# Designing a nanobody against a Par3/HAL N-terminal domain-containing protein

The target is a Par3/HAL N-terminal domain-containing protein from Oxymonadida, possibly just one domain of it.

Target sequence: MKVFVHVRHKVIQVQCGPATQKIRWLADVGVARFDSKNGVDLGVPKGIKRDNGEHLDMQALIRDFVQQDEHVWVCFKDDDQTISQ

Starting nanobody, numbered sequentially along its chain: EVQLVESGGGLVQPGGSLRLSCAASGSIYNIWFTAWYRQAPGKGRELVAGIDADGTAYYADSVKGRFTISRDNAKNTLYLQMNSLRPEDTAVYYCAFILGSRSGRSRRFYWGQGTLVTVSS

Structure prediction before any mutation:
């Protein structure tokens, strides 16, 4: 199973095999591949959303909630607390 | 604020073509992803095609080879060229712009109001 993981401005293609990993694993892989060599600190991923804004359960299995070629978005907690600046 | 206005929808015969346009206005910076979605009657909204910040295009399997997404960054306008249209392509098509915040850590989805595409003989 192939999934497109959006981490900020990057789209990271992740091969999940049988997709028996937890959804948290998608976030961890996305962050690791985004920040591999440039020293960018993304902070701790707090969730994954679908394009409709639905939060996915980080402890659920990928195959139960995510389809082949689906796009998902990693969420980071710290960014939204200062939007009104 | 950001406003998106779609155009180019209409009634077309099977096998025909349409070109959708989405003009974005307002405070447009840090474009992370721009996309066309569609929603057929009684179904959920699905991603049809998108362009990321690097200009790489992504397509749903159902439209690959028939649809072409493009973006004119100077005009902040997103296009969808739809060729070889089929009745199952009948849907309301929505434009989406996903912009990054000034900090670059968060994002916002902006949606247009939709344009109807009907493929029928």
């Amino acid at each position: 199973m192939k999934v497109f993981v959006h981490v900020r401005h990057k789209v990271i293609q992740v091969q999940c095999g049988p997709a028996t990993q937890k959804i948290r694993w998608l976030a961890d892989v996305g962050v690791a591949r985004f920040d591999s060599k440039n020293g960018v600190d993304l902070g701790v991923p707090k969730g994954i959303k679908r394009d409709n804004g639905e939060h996915l359960d980080m402890q659920a299995l990928i195959r139960d909630f995510v389809q082949q070629d689906e796009h998902v978005w990693v969420c980071f907690k710290d960014d939204d607390q200062t939007i009104s600046q | 604020e950001v406003q998106l206005v779609e155009s180019g929808g209409g009634l077309v015969q099977p096998g025909g073509s349409l070109r959708l346009s989405c003009a974005a206005s307002g405070s447009i910076y840090n474009i992370w992803f721009t996309a066309w979605y569609r929603q057929a009657p009684g179904k959920g909204r699905e991603l049809v095609a998108g362009i990321d910040a690097d200009g790489t295009a992504y397509y749903a399997d159902s439209v690959k080879g028939r649809f072409t997404i493009s973006r004119d960054n100077a005009k902040n306008t997103l296009y969808l060229q739809m060729n070889s249209l089929r009745p199952e392509d009948t849907a309301v098509y929505y434009c989406a712009f996903i912009l990054g915040s000034r900090s670059g850590r968060s994002r916002r989805f902006y949606w247009g109001q939709g344009t109807l595409v009907t493929v029928s003989s």

All structures and outcomes here are computed predictions, with no laboratory measurement behind them.

## Round 1: F33Y

Each mutation is made in the reference, the best design so far, which is initially the starting nanobody. Its F33, in CDR1, rests against target H6. Does the F33Y variant show enhanced affinity over the reference?

Prediction: No, greatly diminished. The variant has no reliable placement on the target. Tyrosine adds only a hydroxyl, so the site may lack room or a partner for that polar tip. The reference keeps F33.

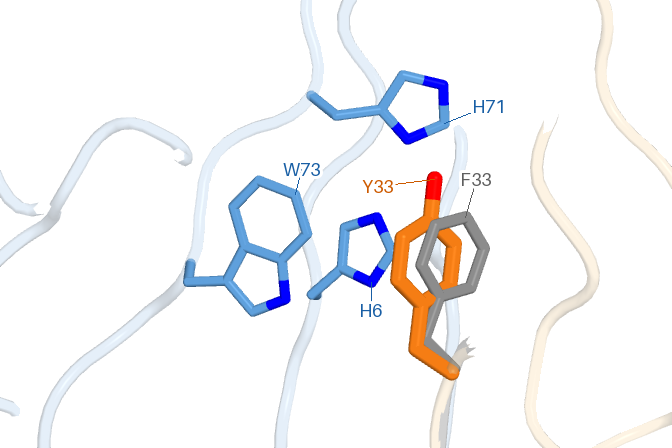
F33Y laid onto the earlier design's pose near target H6, H71 and W73, with the old side chain gray, the new one orange and target residues blue. Only one of the repeated predictions is pictured each time, with dashes for its possible hydrogen bonds; the description keeps to bonds found in a majority of the models.

## Round 2: F109R

Binder F109, in CDR3, lies against target D51 and W73. Is F109R bad news for binding?

Prediction: Yes, binding suffers badly. No dependable binding arrangement emerges. Arginine could in principle pair with D51, but losing the phenyl ring beside W73 probably matters more. F109 stays.

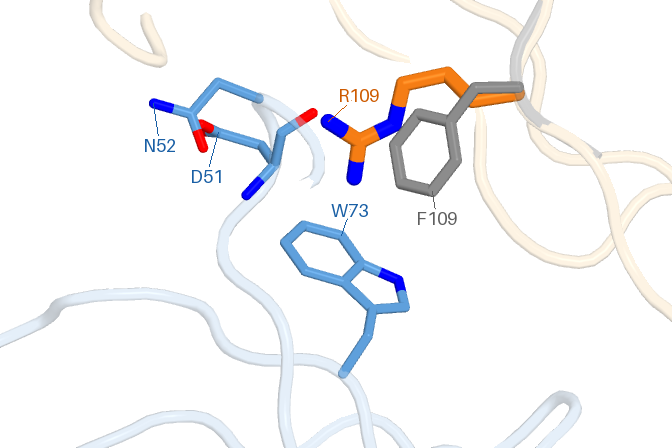
F109R laid onto the earlier design's pose, with target D51, N52 and W73.

## Round 3: R107S

Binder R107, in CDR3, touches target W73 and hydrogen-bonds to the backbone of V74, while sitting near the positive charge of K49. Would R107S be a gain or a loss for binding?

Prediction: A gain. Serine makes no consistent contact with the target, so the benefit likely comes from removing repulsion with K49, even at the cost of a hydrogen bond. R107S joins the reference.

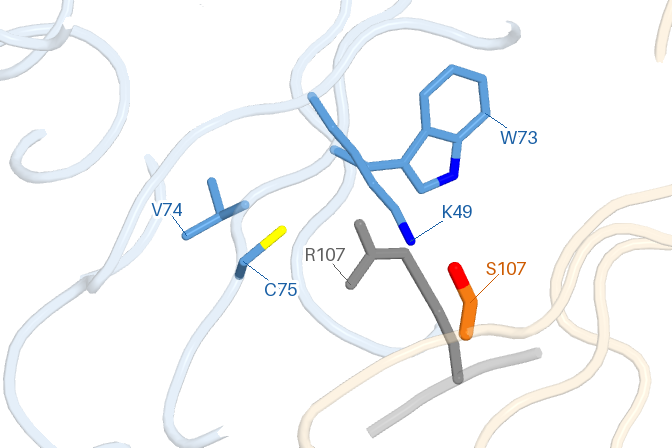
R107S beside target K49, W73, V74 and C75.

## Round 4: W32L

Binder W32, in CDR1, leans on the target loop residues R8 and H9. If you tried W32L, what outcome for binding would you anticipate?

Prediction: A decline. Leucine reaches the same two residues, but it is smaller and not aromatic. Tryptophan's broad face probably suits the flat side chains of arginine and histidine better. W32 is retained.

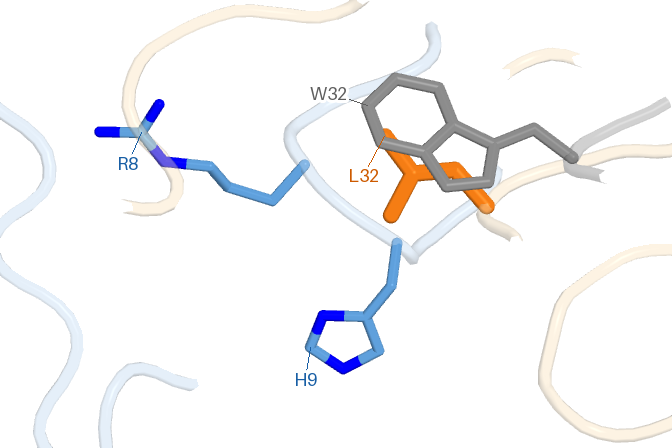
W32L next to target R8 and H9.

## Round 5: F33M

F33M puts a flexible, nonpolar chain in place of the CDR1 ring that meets target H6. True or false: this variant and the reference bind about equally?

Prediction: False; the variant binds far worse. Its position on the target is uncertain. Hydrophobicity alone seems insufficient here, which points to a need for the ring's rigid, flat shape. The reference is unchanged.

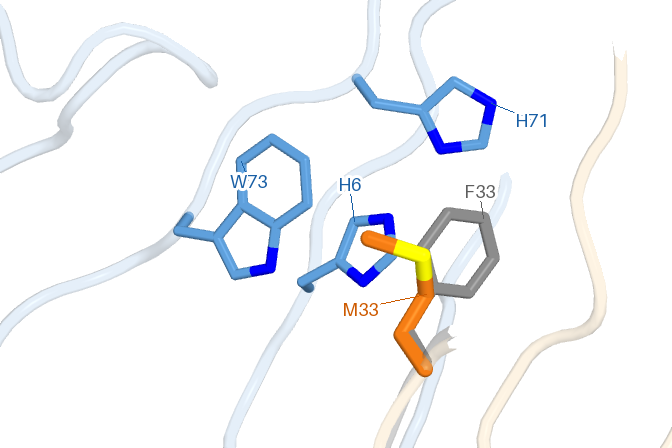
F33M laid onto the earlier design's pose, with target H6, H71 and W73.

## Round 6: G104Y

Binder G104, in CDR3, forms a backbone hydrogen bond with target R8. Does the G104Y variant show enhanced affinity over the reference?

Prediction: No, comparable. The bond to R8 disappears, and tyrosine settles against target D78 and I83. Elsewhere, binder Y37 gains a hydrogen bond to target D51, while binder I98 loses contact with target W73. These exchanges may cancel out. G104 stays.

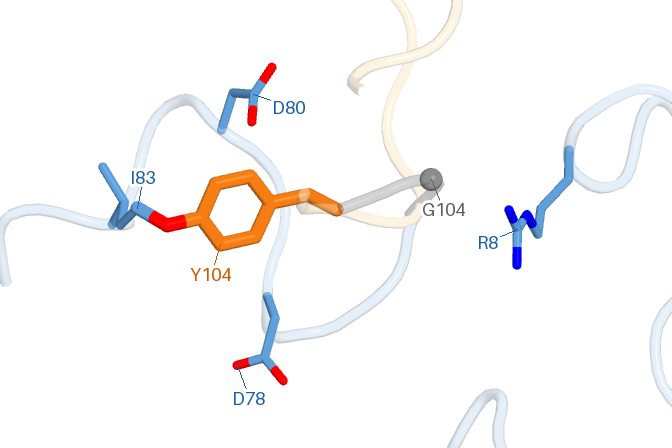
G104Y among target R8, D78, D80 and I83.

## Round 7: D52N

Binder D52, in CDR2, sits against target V11. D52N keeps its approximate shape and removes its charge. Is that bad news for binding?

Prediction: Yes, binding suffers. Asparagine still touches V11, but the nanobody shifts on the target, and its A53 comes up against target H9. These contacts do not explain the loss, though aspartate may help hold CDR2 in shape. D52 is kept.

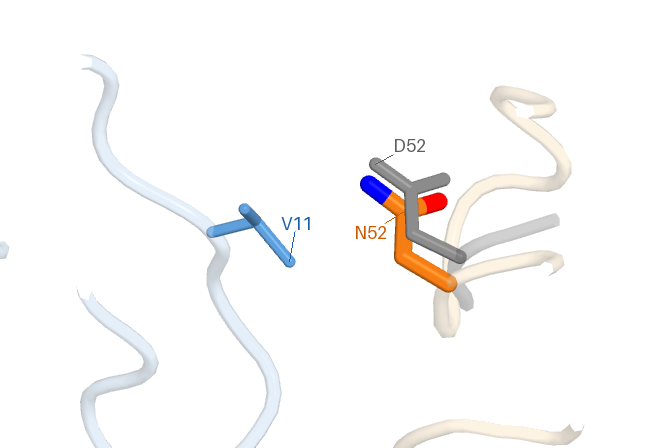
D52N beside target V11.

## Round 8: F33S

F33S replaces the CDR1 ring next to target H6 with a small, polar side chain. Would this be a gain or a loss for binding?

Prediction: A large loss. The variant finds no convincing way to sit on the target. Serine probably leaves empty much of the space that phenylalanine fills. F33 remains.

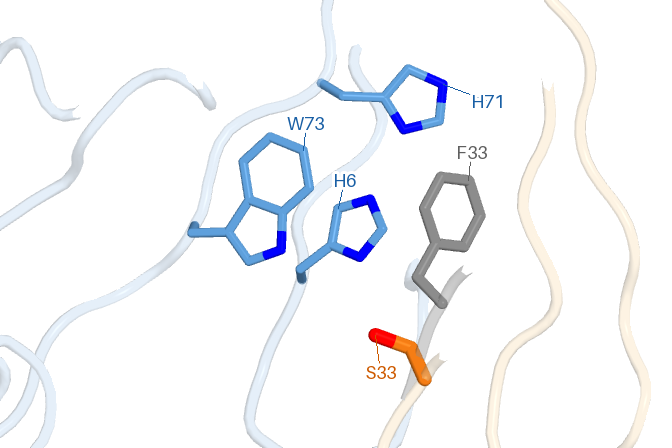
F33S with target H6, H71 and W73.

## Round 9: F109V

In the current reference, F109 of CDR3 contacts target K49 and W73. What would you anticipate for binding with F109V?

Prediction: A steep decline. No trustworthy complex forms. Valine is nonpolar but short and branched. Together with the arginine result, this suggests that the surface around W73 favors a broad aromatic partner. The reference keeps F109.

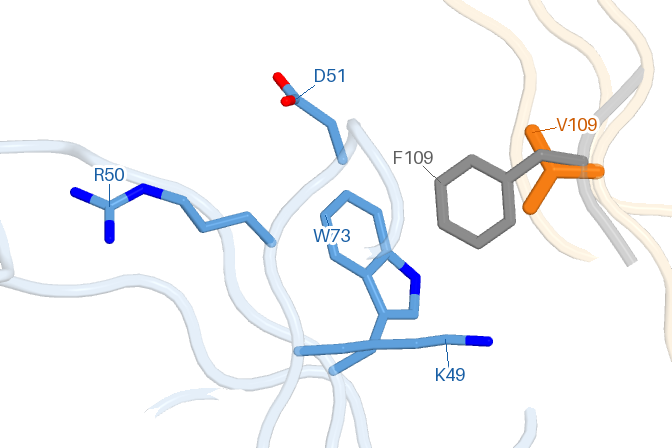
F109V laid onto the earlier design's pose, with target K49, R50, D51 and W73.

## Round 10: D52F

D52F puts a large, nonpolar ring at the CDR2 position touching target V11. True or false: this variant and the reference bind about equally?

Prediction: False; the variant binds much worse. It cannot be placed with confidence. Although valine might seem a natural neighbor, phenylalanine may crowd the site, and like asparagine it gives up whatever aspartate's charge contributes. D52 stays.

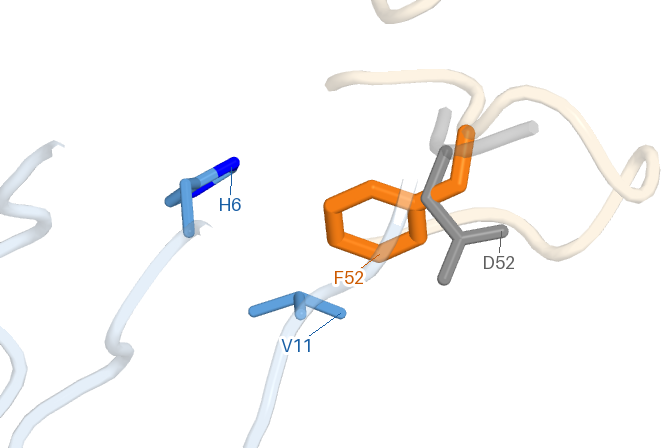
D52F near target H6 and V11.

## Round 11: I98G

Binder I98, at the base of CDR3, touches target W73. Does the I98G variant show enhanced affinity over the reference?

Prediction: No, sharply diminished. The binding arrangement becomes uncertain. Glycine removes the nonpolar side chain and frees the backbone, so it could both weaken packing at W73 and loosen the loop. I98 is retained.

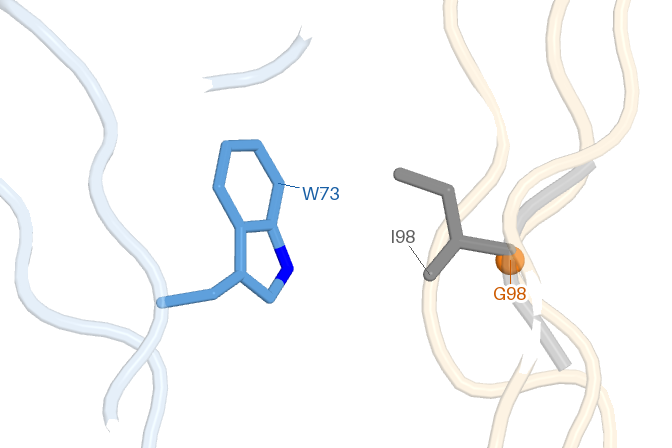
I98G laid onto the earlier design's pose, with target W73.

## Round 12: A53Y

Binder A53, in CDR2, only grazes target H9. Is A53Y bad news for binding?

Prediction: No, good news: binding rises. Tyrosine makes fuller contact with H9, and binder Y37 gains a hydrogen bond to target D51. That bond also appeared with G104Y without a net benefit, so the ring against histidine is the likelier cause. A53Y is carried forward alongside R107S.

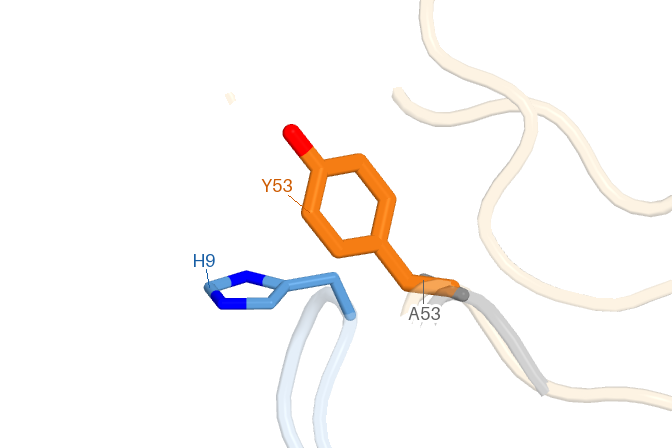
A53Y beside target H9.

## Round 13: S107F

Binder S107, introduced into CDR3 in round 3, just brushes target K49 and W73. Would S107F be a gain or a loss for binding?

Prediction: A gain. Phenylalanine nestles against K49, W73 and C75, and binder R105 picks up contact with target K77. The ring plausibly restores the bulk of the original arginine without its positive charge. The reference now carries F107 and Y53.

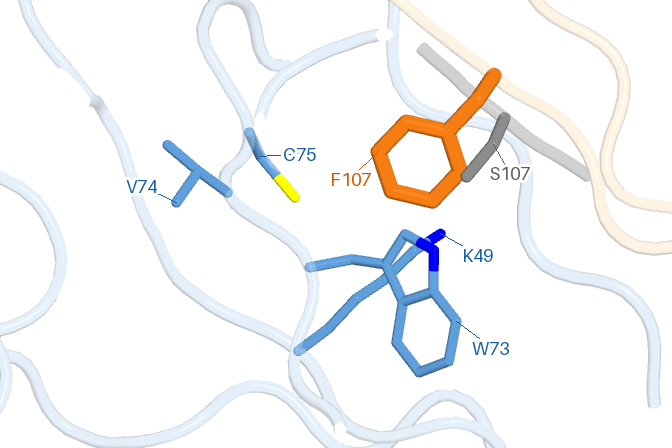
S107F among target K49, W73, V74 and C75.

## Round 14: S106K

Binder S106, in CDR3, has no lasting contact with the target in this reference. If you tried S106K, what would you expect for binding?

Prediction: Essentially no change. Lysine reaches target D78 and D79, but forms no evident salt bridge. Opposite charges on flexible loops may gain little from meeting when water already surrounds them. S106 stays.

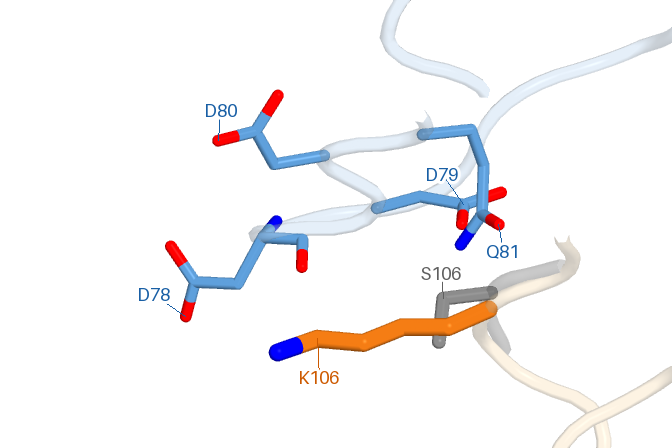
S106K near target D78, D79, D80 and Q81.

## Round 15: F33N

F33 of CDR1 now contacts both H6 and V11 on the target, and F33N swaps its ring for a polar amide. True or false: the variant and the reference bind about equally?

Prediction: False; the variant binds far worse. Asparagine scarcely reaches either residue. Binder D52 also loses target V11, and binder Y58 loses target F4, although binder F107 gains contact with target D80. The F33 ring appears to support the neighboring CDR2 contacts as well as its own, and it is kept.

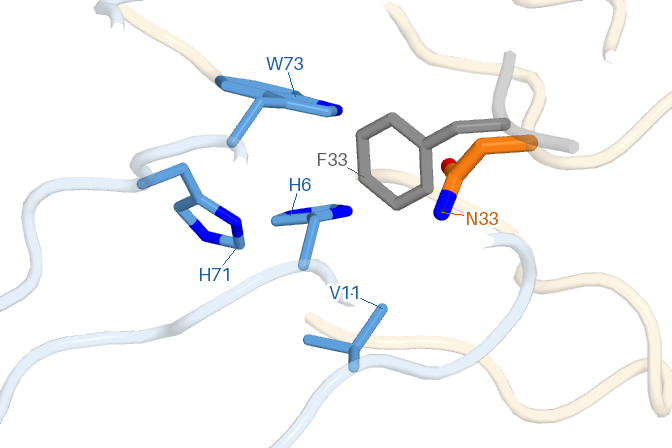
F33N with target H6, V11, H71 and W73.

## Round 16: R105Y

Binder R105, in CDR3, lies alongside target K77. Does the R105Y variant show enhanced affinity over the reference?

Prediction: No, comparable. Tyrosine keeps the K77 contact and adds target L42. The contacts do not reveal why extra packing and one less positive charge bring no benefit. R105 remains.

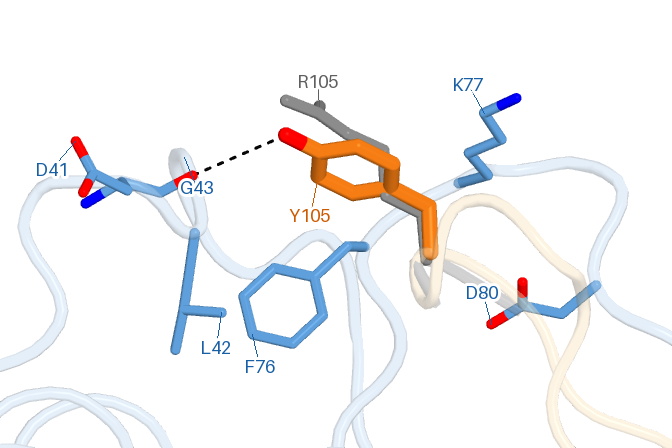
R105Y near target L42 and K77, with D41, G43, F76 and D80 also drawn.

## Round 17: S106G

S106G removes the side chain from a CDR3 residue that has no regular partner on the target. Is this bad news for binding?

Prediction: No, it is neutral news. Glycine makes no persistent contact either. Binder R105 moves near the like charge of target R8, with no apparent net cost. The serine side chain seems dispensable, but the reference stays as it is.

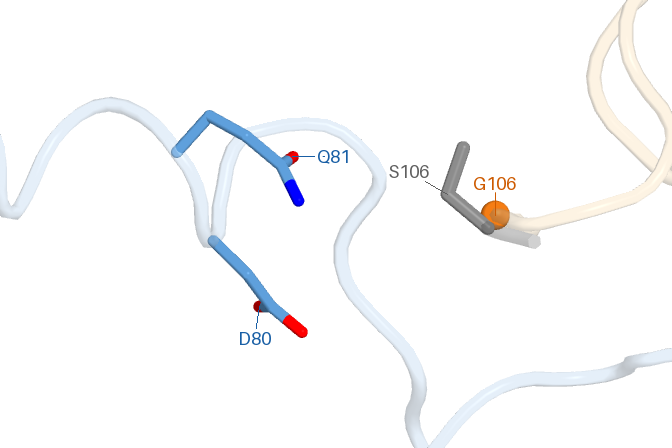
S106G near target D80 and Q81.

## Round 18: S106H

S106H offers an imidazole ring at the same unengaged CDR3 position. Would it be a gain or a loss for binding?

Prediction: Neither one. Histidine touches target D78, while binder R105 loses its contact with target K77. As with lysine and glycine, the result suggests that this side chain matters little. S106 is kept.

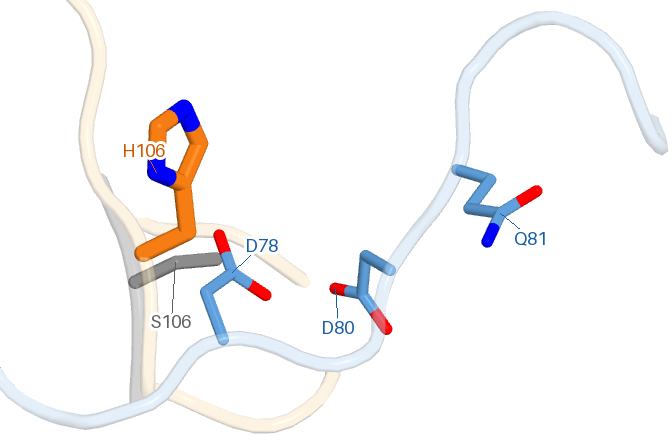
S106H near target D78, D80 and Q81.

## The resulting design

The best design overall carries A53Y and R107F, the latter reached by way of serine. It is predicted to bind far better than the starting nanobody, with a confidently modelled interface.

Final sequence: EVQLVESGGGLVQPGGSLRLSCAASGSIYNIWFTAWYRQAPGKGRELVAGIDYDGTAYYADSVKGRFTISRDNAKNTLYLQMNSLRPEDTAVYYCAFILGSRSGRSFRFYWGQGTLVTVSS

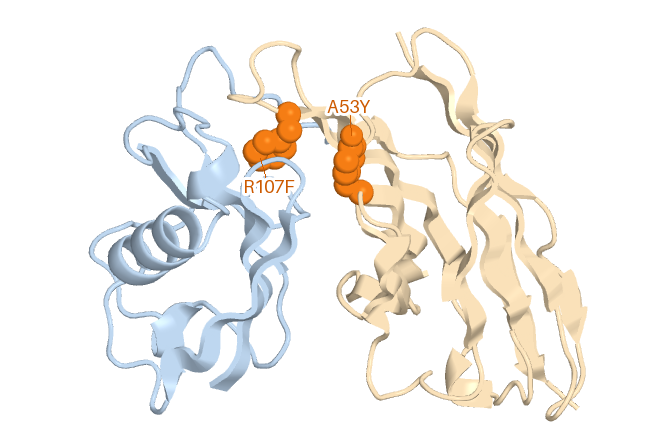
The whole final complex, with the target pale blue, the binder pale orange and the side chains that differ from the start as orange spheres.

## What this target wants from a binder

The predictions favor aromatic side chains at two neighboring patches. The first spans target H6, R8, H9 and V11. Binder position 33 favors phenylalanine, since tyrosine, methionine, serine and asparagine all sharply reduce predicted binding. Beside target H9, tryptophan is preferred to leucine at binder position 32, and tyrosine to alanine at 53. Position 52 favors aspartate over both asparagine and phenylalanine.

The second patch centers on target W73 and includes K49, D51 and C75. Here the predictions favor phenylalanine at binder positions 107 and 109, and isoleucine over glycine at 98, even though I98 is not among the final modelled contacts. They argue against arginine at 107 or 109, both close to K49, and against shrinking 109 to valine.

Binder Y37, L47, Y58 and W111 also meet the target in the final model, but were never mutated, so their preferences are unknown. The same holds for binder D61, which sits near the like charge of target D69.

Binder positions 104 to 106 tolerate every substitution tried, but their added contacts with target loops bring no predicted gain. The predictions instead favor preserving the existing rings, avoiding positive charge beside K49, and extending aromatic packing against H9 and W73.